# Fitting an antibody to a charged helical patch on a DUF4387 protein

A protein surface that mixes acids, bases and exposed hydrocarbon poses an awkward chemical problem. A binder has to cover the greasy parts while giving each charge a partner good enough to replace water. The site here, a largely helical patch on a DUF4387 domain-containing protein from Bacillota, was such a surface.

Target sequence: MAETKNIRELVDVIRSKNAGPYEITFDFIFKSFDIYEKVKASKVINERLIAELYDIAIEDVISVINYDQAKAIKATIVRPRSSGAVGETDVYGAQQHAPLLSIEVPWERSKYEED

The starting binder was an antibody Fv: VH: EVQLVQSGAEVKKPGASVKVSCKASGYTFTAYSIYWVRQAPGQGLEWIGEIFTRSGRANFNEKFKSRATLTVDTSTSTAYLELSSLRSEDTAVYYCARMVPDGYWGQGTLVTVSS VL: DIQMTQSPSSLSASVGDRVTITCKASQNIKTDLAWFQQKPGKAPKGLIYSADILQSGVPSRFSGSGSGTDFTLTISSLQPEDFATYYCQQYNSDPLTFGQGTKVEIK

Structure prediction before any mutation:
Amino acid sequence: MAETKNIRELVDVIRSKNAGPYEITFDFIFKSFDIYEKVKASKVINERLIAELYDIAIEDVISVINYDQAKAIKATIVRPRSSGAVGETDVYGAQQHAPLLSIEVPWERSKYEED
Amino acid sequence: EVQLVQSGAEVKKPGASVKVSCKASGYTFTAYSIYWVRQAPGQGLEWIGEIFTRSGRANFNEKFKSRATLTVDTSTSTAYLELSSLRSEDTAVYYCARMVPDGYWGQGTLVTVSS
Amino acid sequence: DIQMTQSPSSLSASVGDRVTITCKASQNIKTDLAWFQQKPGKAPKGLIYSADILQSGVPSRFSGSGSGTDFTLTISSLQPEDFATYYCQQYNSDPLTFGQGTKVEIK
């Protein structure tokens, strides 16, 4: 009995795109404002988790930014110096965000969250 | 539920090596790093290193870099710490942990180094 | 390396007291700070991450605050099970570093 939900249950889409010659962005676009607010408040999607998922140094995670009006969270990373691994996945886009599909978000009622 | 279960206590002589195991369950093992932390008797907590479970690449506290080896076996969801050239000051409880965003710790493995 | 300095190193308190523990980082760590509780002979237990987010299953009497370099853990009404050592830990930069701990003892 897990007290979590997988990120793909919570988003409409996760997408990636190049944000310049050495940067990749990932957009988490959530299904509703209620879902977005819970995920934002949990701070599960943070710089260190992104670094862990992409096997990069923490300083290579440029930002994790909340966009309230869009129900979105945007993460930006520096491409690894060996661009072949990350660059190889750019061809399909969806493969580039595949590590993010493993994210589990705490999903339970608590005194601070629901009352 | 997230669980980290460690191997049992060890008694070693100076100059020997020890290998501590940490078996994870209740989550996607390759989505999160495993951290290793130790605590000498009556002392505080000291970070040893981190292993990226998807790639097997490790990141170390410089103090331990020459003597510590971190590995994973993803087929068994198990992480390993090996510490070589043991000295009496290496006597400590060794913990594995998943720390991002929320902390889950193994029960600890006492390693005693005595002549 | 980022040094984490806790204050006080120890304190004595009674059940029902409000307890405040501080943690100072040697440089800006934004909100990348966690608090752990450890009882003798036990593994650390996560209380708070991201400076002020209470972990699931942690009693609401625990709260955290702060950003940048100055952080606080507060226990609003100390309970018998809260007598333990408390550690702060930064995860903004490697190496990960811990405060030296604050021992909360029964008065």
């Amino acid at each position: 009995m897990a007290e979590t939900k997988n990120i793909r249950e919570l988003v409409d889409v996760i997408r990636s795109k190049n944000a310049g010659p050495y940067e990749i962005t990932f957009d988490f676009i959530f299904k509703s404002f209620d879902i977005y607010e819970k995920v934002k408040a949990s701070k599960v999607i943070n710089e260190r988790l992104i670094a862990e998922l992409y096997d990069i140094a923490i300083e290579d995670v440029i930002s994790v930014i909340n966009y309230d009006q869009a129900k979105a969270i945007k993460a930006t990373i520096v491409r690894p110096r060996s661009s072949g691994a990350v660059g190889e996945t750019d061809v399909y886009g969806a493969q580039q965000h595949a590590p993010l599909l493993s994210i589990e978000v705490p999903w339970e009622r608590s005194k601070y969250e629901e009352d | 539920e997230v669980q980290l279960v460690q191997s049992g206590a060890e008694v070693k002589k100076p100059g020997a090596s020890v290998k501590v195991s940490c078996k994870a369950s209740g989550y996607t093992f390759t989505a999160y790093s495993i951290y290793w932390v130790r605590q000498a008797p009556g002392q505080g907590l000291e970070w040893i290193g981190e292993i990226f479970t998807r790639s097997g690449r490790a990141n170390f506290n410089e103090k331990f870099k020459s003597r510590a080896t971190l590995t994973v076996d993803t087929s068994t969801s198990t992480a390993y710490l090996e510490l070589s050239s043991l000295r009496s000051e290496d006597t400590a409880v060794y913990y594995c942990a998943r720390m991002v965003p929320d902390g889950y710790w193994g029960q600890g493995t006492l390693v005693t180094v005595s002549s | 390396d980022i040094q984490m300095t806790q204050s006080p190193s120890s304190l004595s308190a009674s059940v029902g007291d409000r307890v405040t523990i501080t943690c100072k980082a040697s440089q800006n760590i934004k909100t990348d700070l966690a608090w752990f509780q450890q009882k003798p002979g036990k593994a650390p237990k996560g209380l708070i991450y991201s400076a002020d987010i209470l972990q699931s299953g942690v009693p609401s009497r625990f709260s955290g605050s702060g950003s940048g370099t100055d952080f606080t853990l507060t226990i609003s009404s100390l309970q018998p099970e809260d007598f333990a050592t408390y550690y702060c830990q930064q995860y903004n930069s490697d190496p990960l570093t811990f405060g030296q701990g604050t021992k909360v003892e029964i008065k």

All structures and binding outcomes here were predicted by computation, and none came from an assay. HC and LC denote the antibody's heavy and light chains, numbered sequentially along each sequence shown.

At the start, the HC surrounded target Glu52 and Asp55 and packed on Val44 and Leu49. The LC faced target Lys43 and Glu47, and both chains reached Arg48. A script chose the substitutions, and each candidate was compared with the baseline, the best design up to that point.

## LC p.Ser50Glu

This candidate was predicted to bind more weakly. LC Ser50, in CDR-L2, had packed against target Lys43. Glutamate offered a complementary charge on a longer side chain, but the complex could not be modelled with confidence, leaving the loss unexplained.

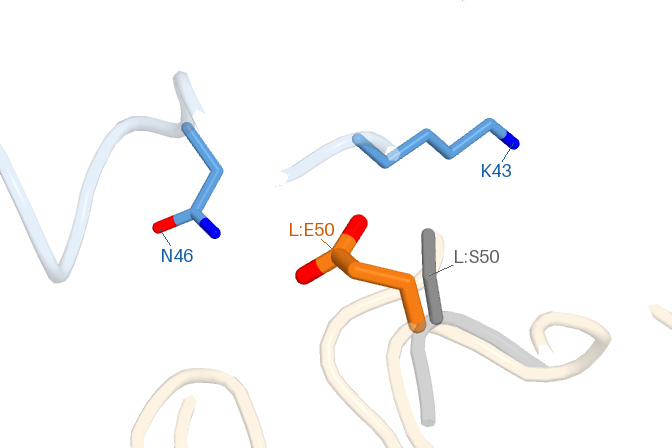
LC p.Ser50Glu laid onto the baseline pose near target Lys43 and Asn46, with the old side chain gray, the new one orange and target residues blue. Each close-up shows one of several predicted models, with close polar atoms joined by dashes; the description keeps to bonds found in a majority of the models.

## LC p.Asp32Leu/p.Ser56Glu/p.Asp94Ser

The modelled interaction got weaker with these three substitutions. LC Asp32 had sat near the like charge of target Glu47, LC Ser56 had no steady contact, and LC Asp94 in CDR-L3 had formed a salt bridge with target Arg48. Losing that bridge may have outweighed any relief from repulsion, though no reliable pose emerged. The baseline stayed.

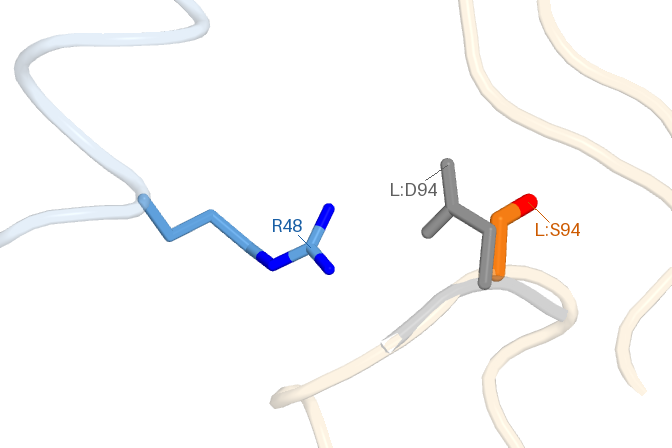
LC p.Asp94Ser laid onto the baseline pose beside target Arg48.

## HC p.Tyr32Val/p.Ser55Gly and LC p.Asp32Trp

Together, these were predicted to weaken binding. HC Tyr32 in CDR-H1 had rested on target Leu49, and HC Ser55 in CDR-H2 had hydrogen-bonded to target Asp55. The candidate gave up both the ring and the hydroxyl while adding a bulky indole near target Glu47. Its placement was uncertain, and no single substitution could be blamed.

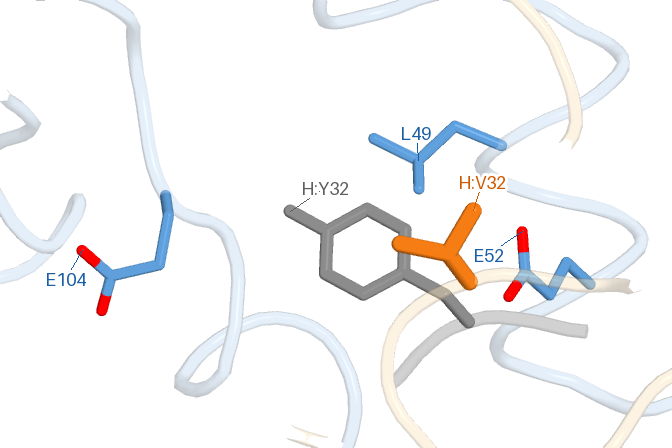
HC p.Tyr32Val with target Leu49, Glu52 and Glu104.

## LC p.Tyr91Asp

Predicted binding weakened with aspartate at this CDR-L3 position. LC Tyr91 had packed on target Arg48 and hydrogen-bonded to it through the backbone. An acid can suit arginine, but it offers less packing surface than a ring. Without a dependable pose, that trade was only a possible explanation.

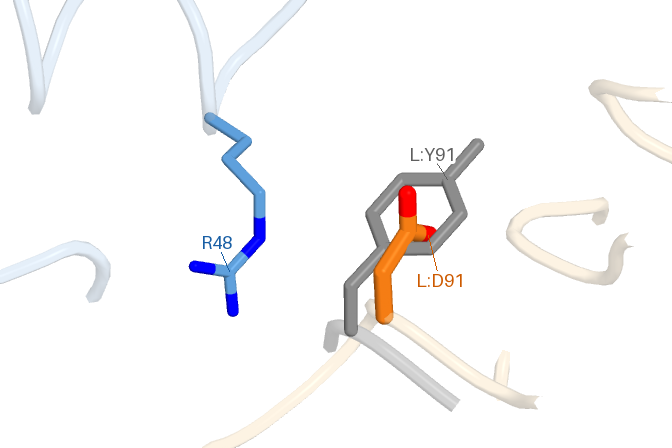
LC p.Tyr91Asp beside target Arg48.

## LC p.Ile53Val

The valine candidate was predicted to bind more tightly and became the baseline. LC Ile53 in CDR-L2 had packed on target Lys43, whereas valine packed on both Ser42 and Lys43. Removing one carbon may have let the loop settle closer. Elsewhere, HC Arg57 lost its packing against target Asp55.

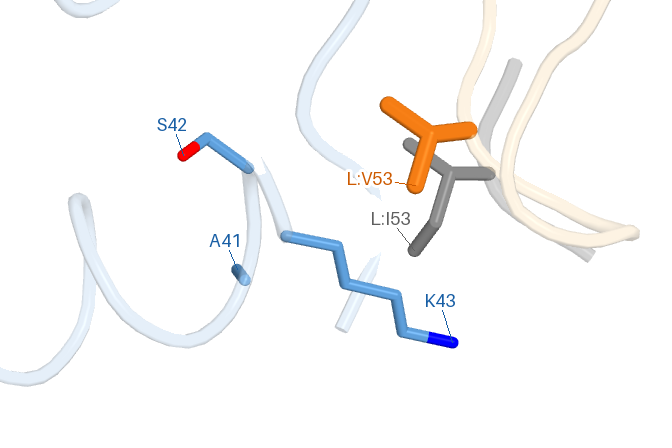
LC p.Ile53Val with target Ala41, Ser42 and Lys43.

## LC p.Tyr91Asp with LC Val53 in place

On the new baseline, this substitution was again predicted to weaken binding. Tyrosine had still supplied packing and a backbone hydrogen bond to target Arg48, and the aspartate version again lacked a trustworthy pose. Valine in the neighbouring loop evidently did not offset the cost.

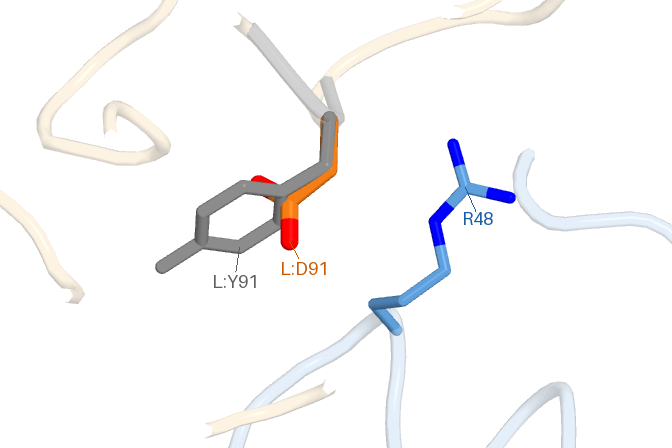
LC p.Tyr91Asp next to target Arg48.

## LC p.Tyr91Phe/p.Asn92His/p.Asp94Gly

This CDR-L3 candidate was predicted to bind far more weakly. Phenylalanine kept the ring at position 91, and LC Asn92 had only grazed target Arg48 and Ile58. Glycine, however, removed the acid that paired with Arg48 and could have loosened the loop. That was a plausible cause, but the substitutions came together and the binding geometry was unresolved.

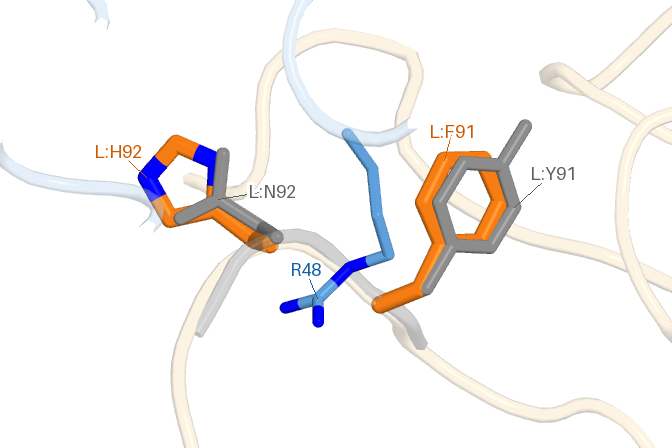
LC p.Tyr91Phe/p.Asn92His laid onto the baseline pose beside target Arg48.

## HC p.Thr28Leu and LC p.Gln55Ala/p.Asp94Trp

Here the modelled interaction got much weaker. HC Thr28 had only brushed target Ser102, and LC Gln55 had made no lasting contact. The one substantial contact at stake was the salt bridge from LC Asp94 to target Arg48, which tryptophan could not form. Suspicion therefore fell on that position, although no convincing pose was found.

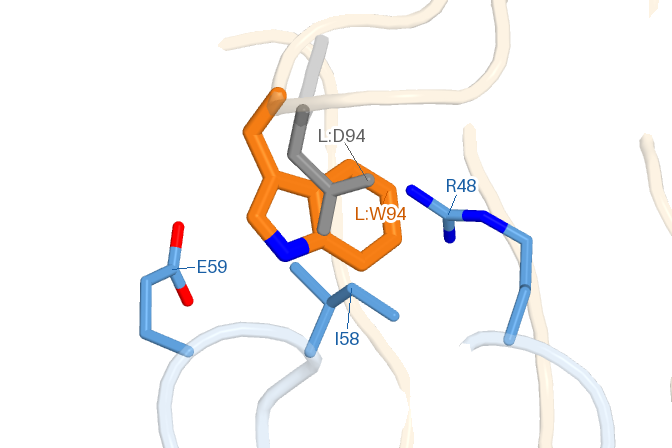
LC p.Asp94Trp with target Arg48, Ile58 and Glu59.

## LC p.Thr31Asp

Predicted binding was about the same, so the baseline was kept. LC Thr31 in CDR-L1 had no consistent target contact, while aspartate formed a salt bridge with target Lys43. An exposed ion pair may only just repay the cost of shedding water.

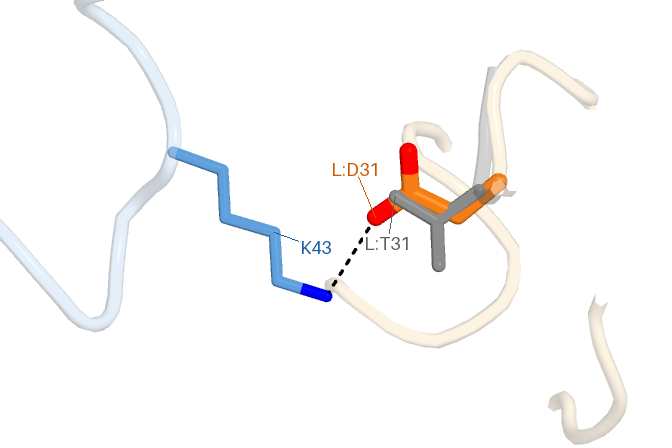
LC p.Thr31Asp beside target Lys43.

## LC p.Lys30Asn

This single substitution was predicted to weaken binding greatly. LC Lys30 in CDR-L1 had formed a salt bridge with target Glu47. Asparagine is shorter and neutral, and the candidate could not be placed reliably, suggesting that lysine's reach and charge helped anchor the LC.

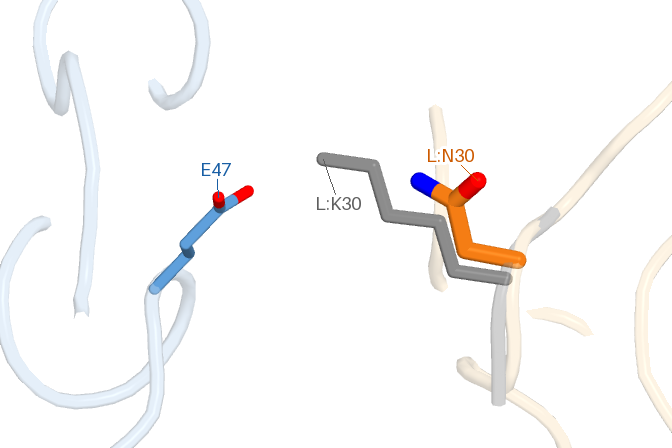
LC p.Lys30Asn beside target Glu47.

## LC p.Asp52Gln

With glutamine here, the Fv was predicted to bind more weakly. In the baseline, LC Asp52 in CDR-L2 had formed a salt bridge with target Lys43. A neutral amide could not replace that charge pairing, a likely reason for the loss, though the new pose was uncertain.

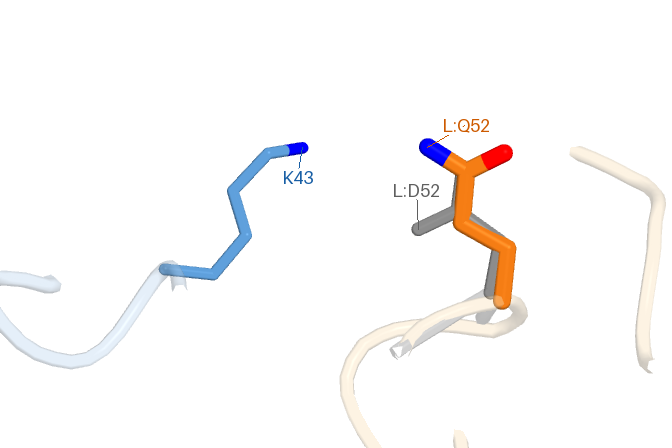
LC p.Asp52Gln beside target Lys43.

## HC p.Arg54Lys

Swapping one base for another left the modelled interaction essentially unchanged, and arginine stayed. HC Arg54 in CDR-H2 had hydrogen-bonded to the backbone of target Leu53 and packed on Pro99. Lysine merely skimmed Pro99, so those contacts appeared to contribute little.

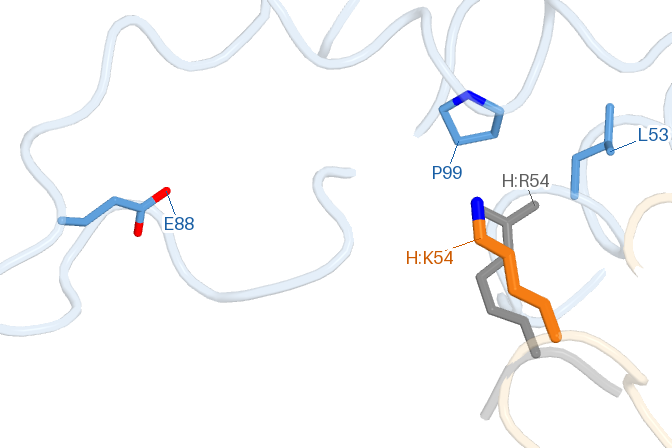
HC p.Arg54Lys with target Leu53, Glu88 and Pro99.

## LC p.Thr31Asp/p.Asp32Asn/p.Ser50Glu

The trio was predicted to strengthen binding and was carried forward. LC Asp31 again bridged to target Lys43. LC Glu50 packed on Lys43, as serine had, and added a backbone hydrogen bond to it and packing on target Asn46. LC Asn32 lightly touched target Glu47, where aspartate had made no steady contact in this baseline.

Alone, p.Thr31Asp had been neutral and p.Ser50Glu unfavorable, the latter before LC Val53 arrived. Neutralizing position 32 may have made two new acids tolerable nearby, but no candidate isolated that effect.

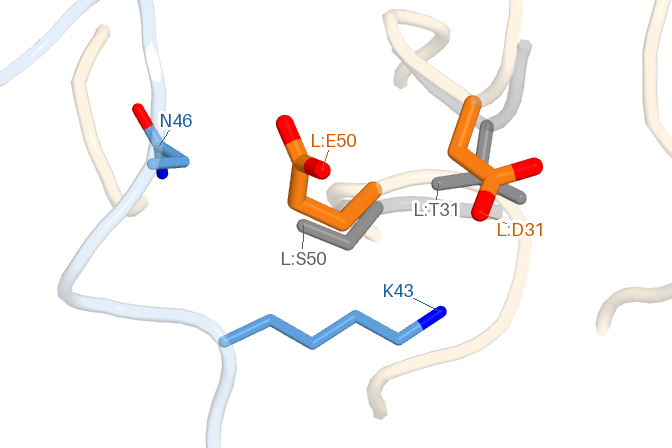
LC p.Ser50Glu/p.Thr31Asp with target Lys43 and Asn46.

## HC p.Pro101Val

The modelled interaction got stronger, and this candidate became the baseline. Both proline and valine at this CDR-H3 position packed on target Val44, so the contacts did not explain the gain. A branched side chain or a less constrained backbone may have improved the fit.

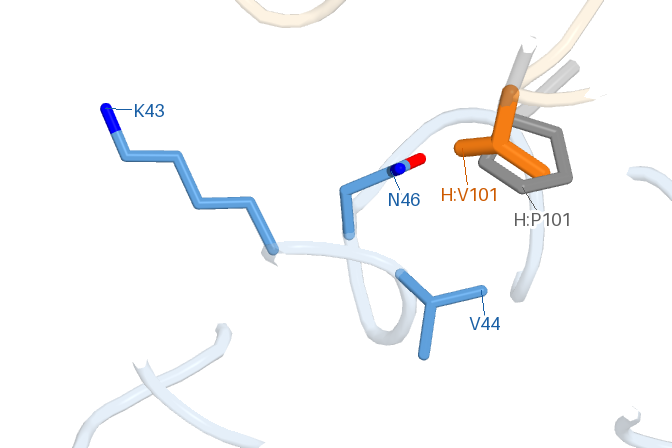
HC p.Pro101Val with target Lys43, Val44 and Asn46.

## HC p.Ala31Ser/p.Val100Thr and LC p.Tyr91Asp

This candidate was predicted to bind more tightly, and all three substitutions were kept. HC Ala31 had made only glancing contact with target Leu53 and Ser102, whereas serine hydrogen-bonded to Ser102. HC Thr100, shaped much like valine, preserved packing on target Arg48, Leu49 and Glu52 and added a hydrogen bond to Glu52. Elsewhere, LC Asn32 gained a hydrogen bond to target Glu47, and LC Tyr49 gained packing on Lys43.

LC Asp91 retained tyrosine's packing and backbone hydrogen bond to target Arg48. Having twice been unfavorable alone, it may have suited the altered surroundings or simply been offset by its companions.

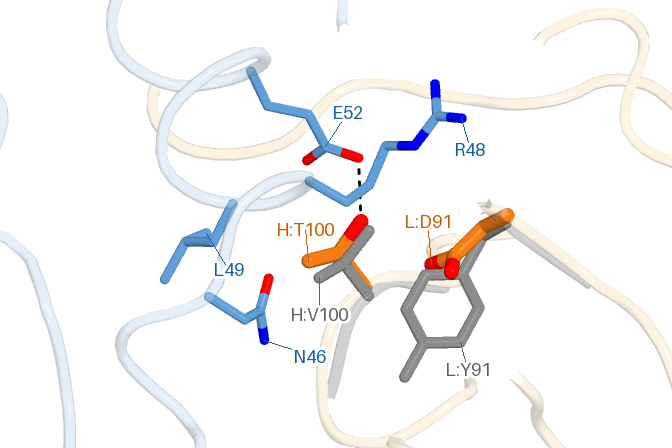
HC p.Val100Thr and LC p.Tyr91Asp with target Asn46, Arg48, Leu49 and Glu52.

## The resulting design

That candidate was the best overall, with a confidently modelled interface and far tighter predicted binding than the start. It carried HC p.Ala31Ser/p.Val100Thr/p.Pro101Val and LC p.Thr31Asp/p.Asp32Asn/p.Ser50Glu/p.Ile53Val/p.Tyr91Asp.

Final sequence: VH: EVQLVQSGAEVKKPGASVKVSCKASGYTFTSYSIYWVRQAPGQGLEWIGEIFTRSGRANFNEKFKSRATLTVDTSTSTAYLELSSLRSEDTAVYYCARMTVDGYWGQGTLVTVSS VL: DIQMTQSPSSLSASVGDRVTITCKASQNIKDNLAWFQQKPGKAPKGLIYEADVLQSGVPSRFSGSGSGTDFTLTISSLQPEDFATYYCQQDNSDPLTFGQGTKVEIK

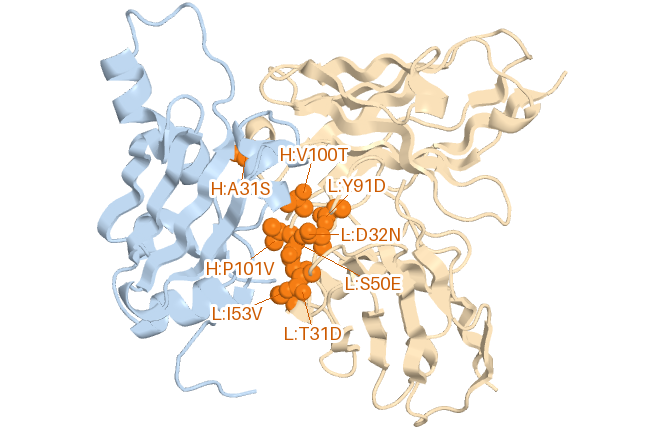
The whole final complex, with the target pale blue, the binder pale orange and side chains that differ from the start as orange spheres.

## What this target wanted from a binder

The predictions favored matched charges on the LC: lysine at position 30 for target Glu47, aspartate at 52 for Lys43, and aspartate at 94 for Arg48, though the last was never changed alone. Valine at LC 53 suited target Ser42 and Lys43. Acids at LC 31 and 50 were favored only as a set with neutral Asn32.

On the HC, the favored design placed valine at 101 against target Val44 and tyrosine at 32 against Leu49. Hydroxyls at 31, 55 and both 35 and 100 met target Ser102, Asp55 and Glu52, respectively. HC Ser33 and Phe52 also contacted Glu52, and HC Arg57 paired with Asp55.

The models argued against removing the established LC salt bridges, or installing an acid at LC 50 or 91 on its own. An opposite charge nearby was not enough to improve predicted binding, and the value of a new acid appeared to depend on its neighbours.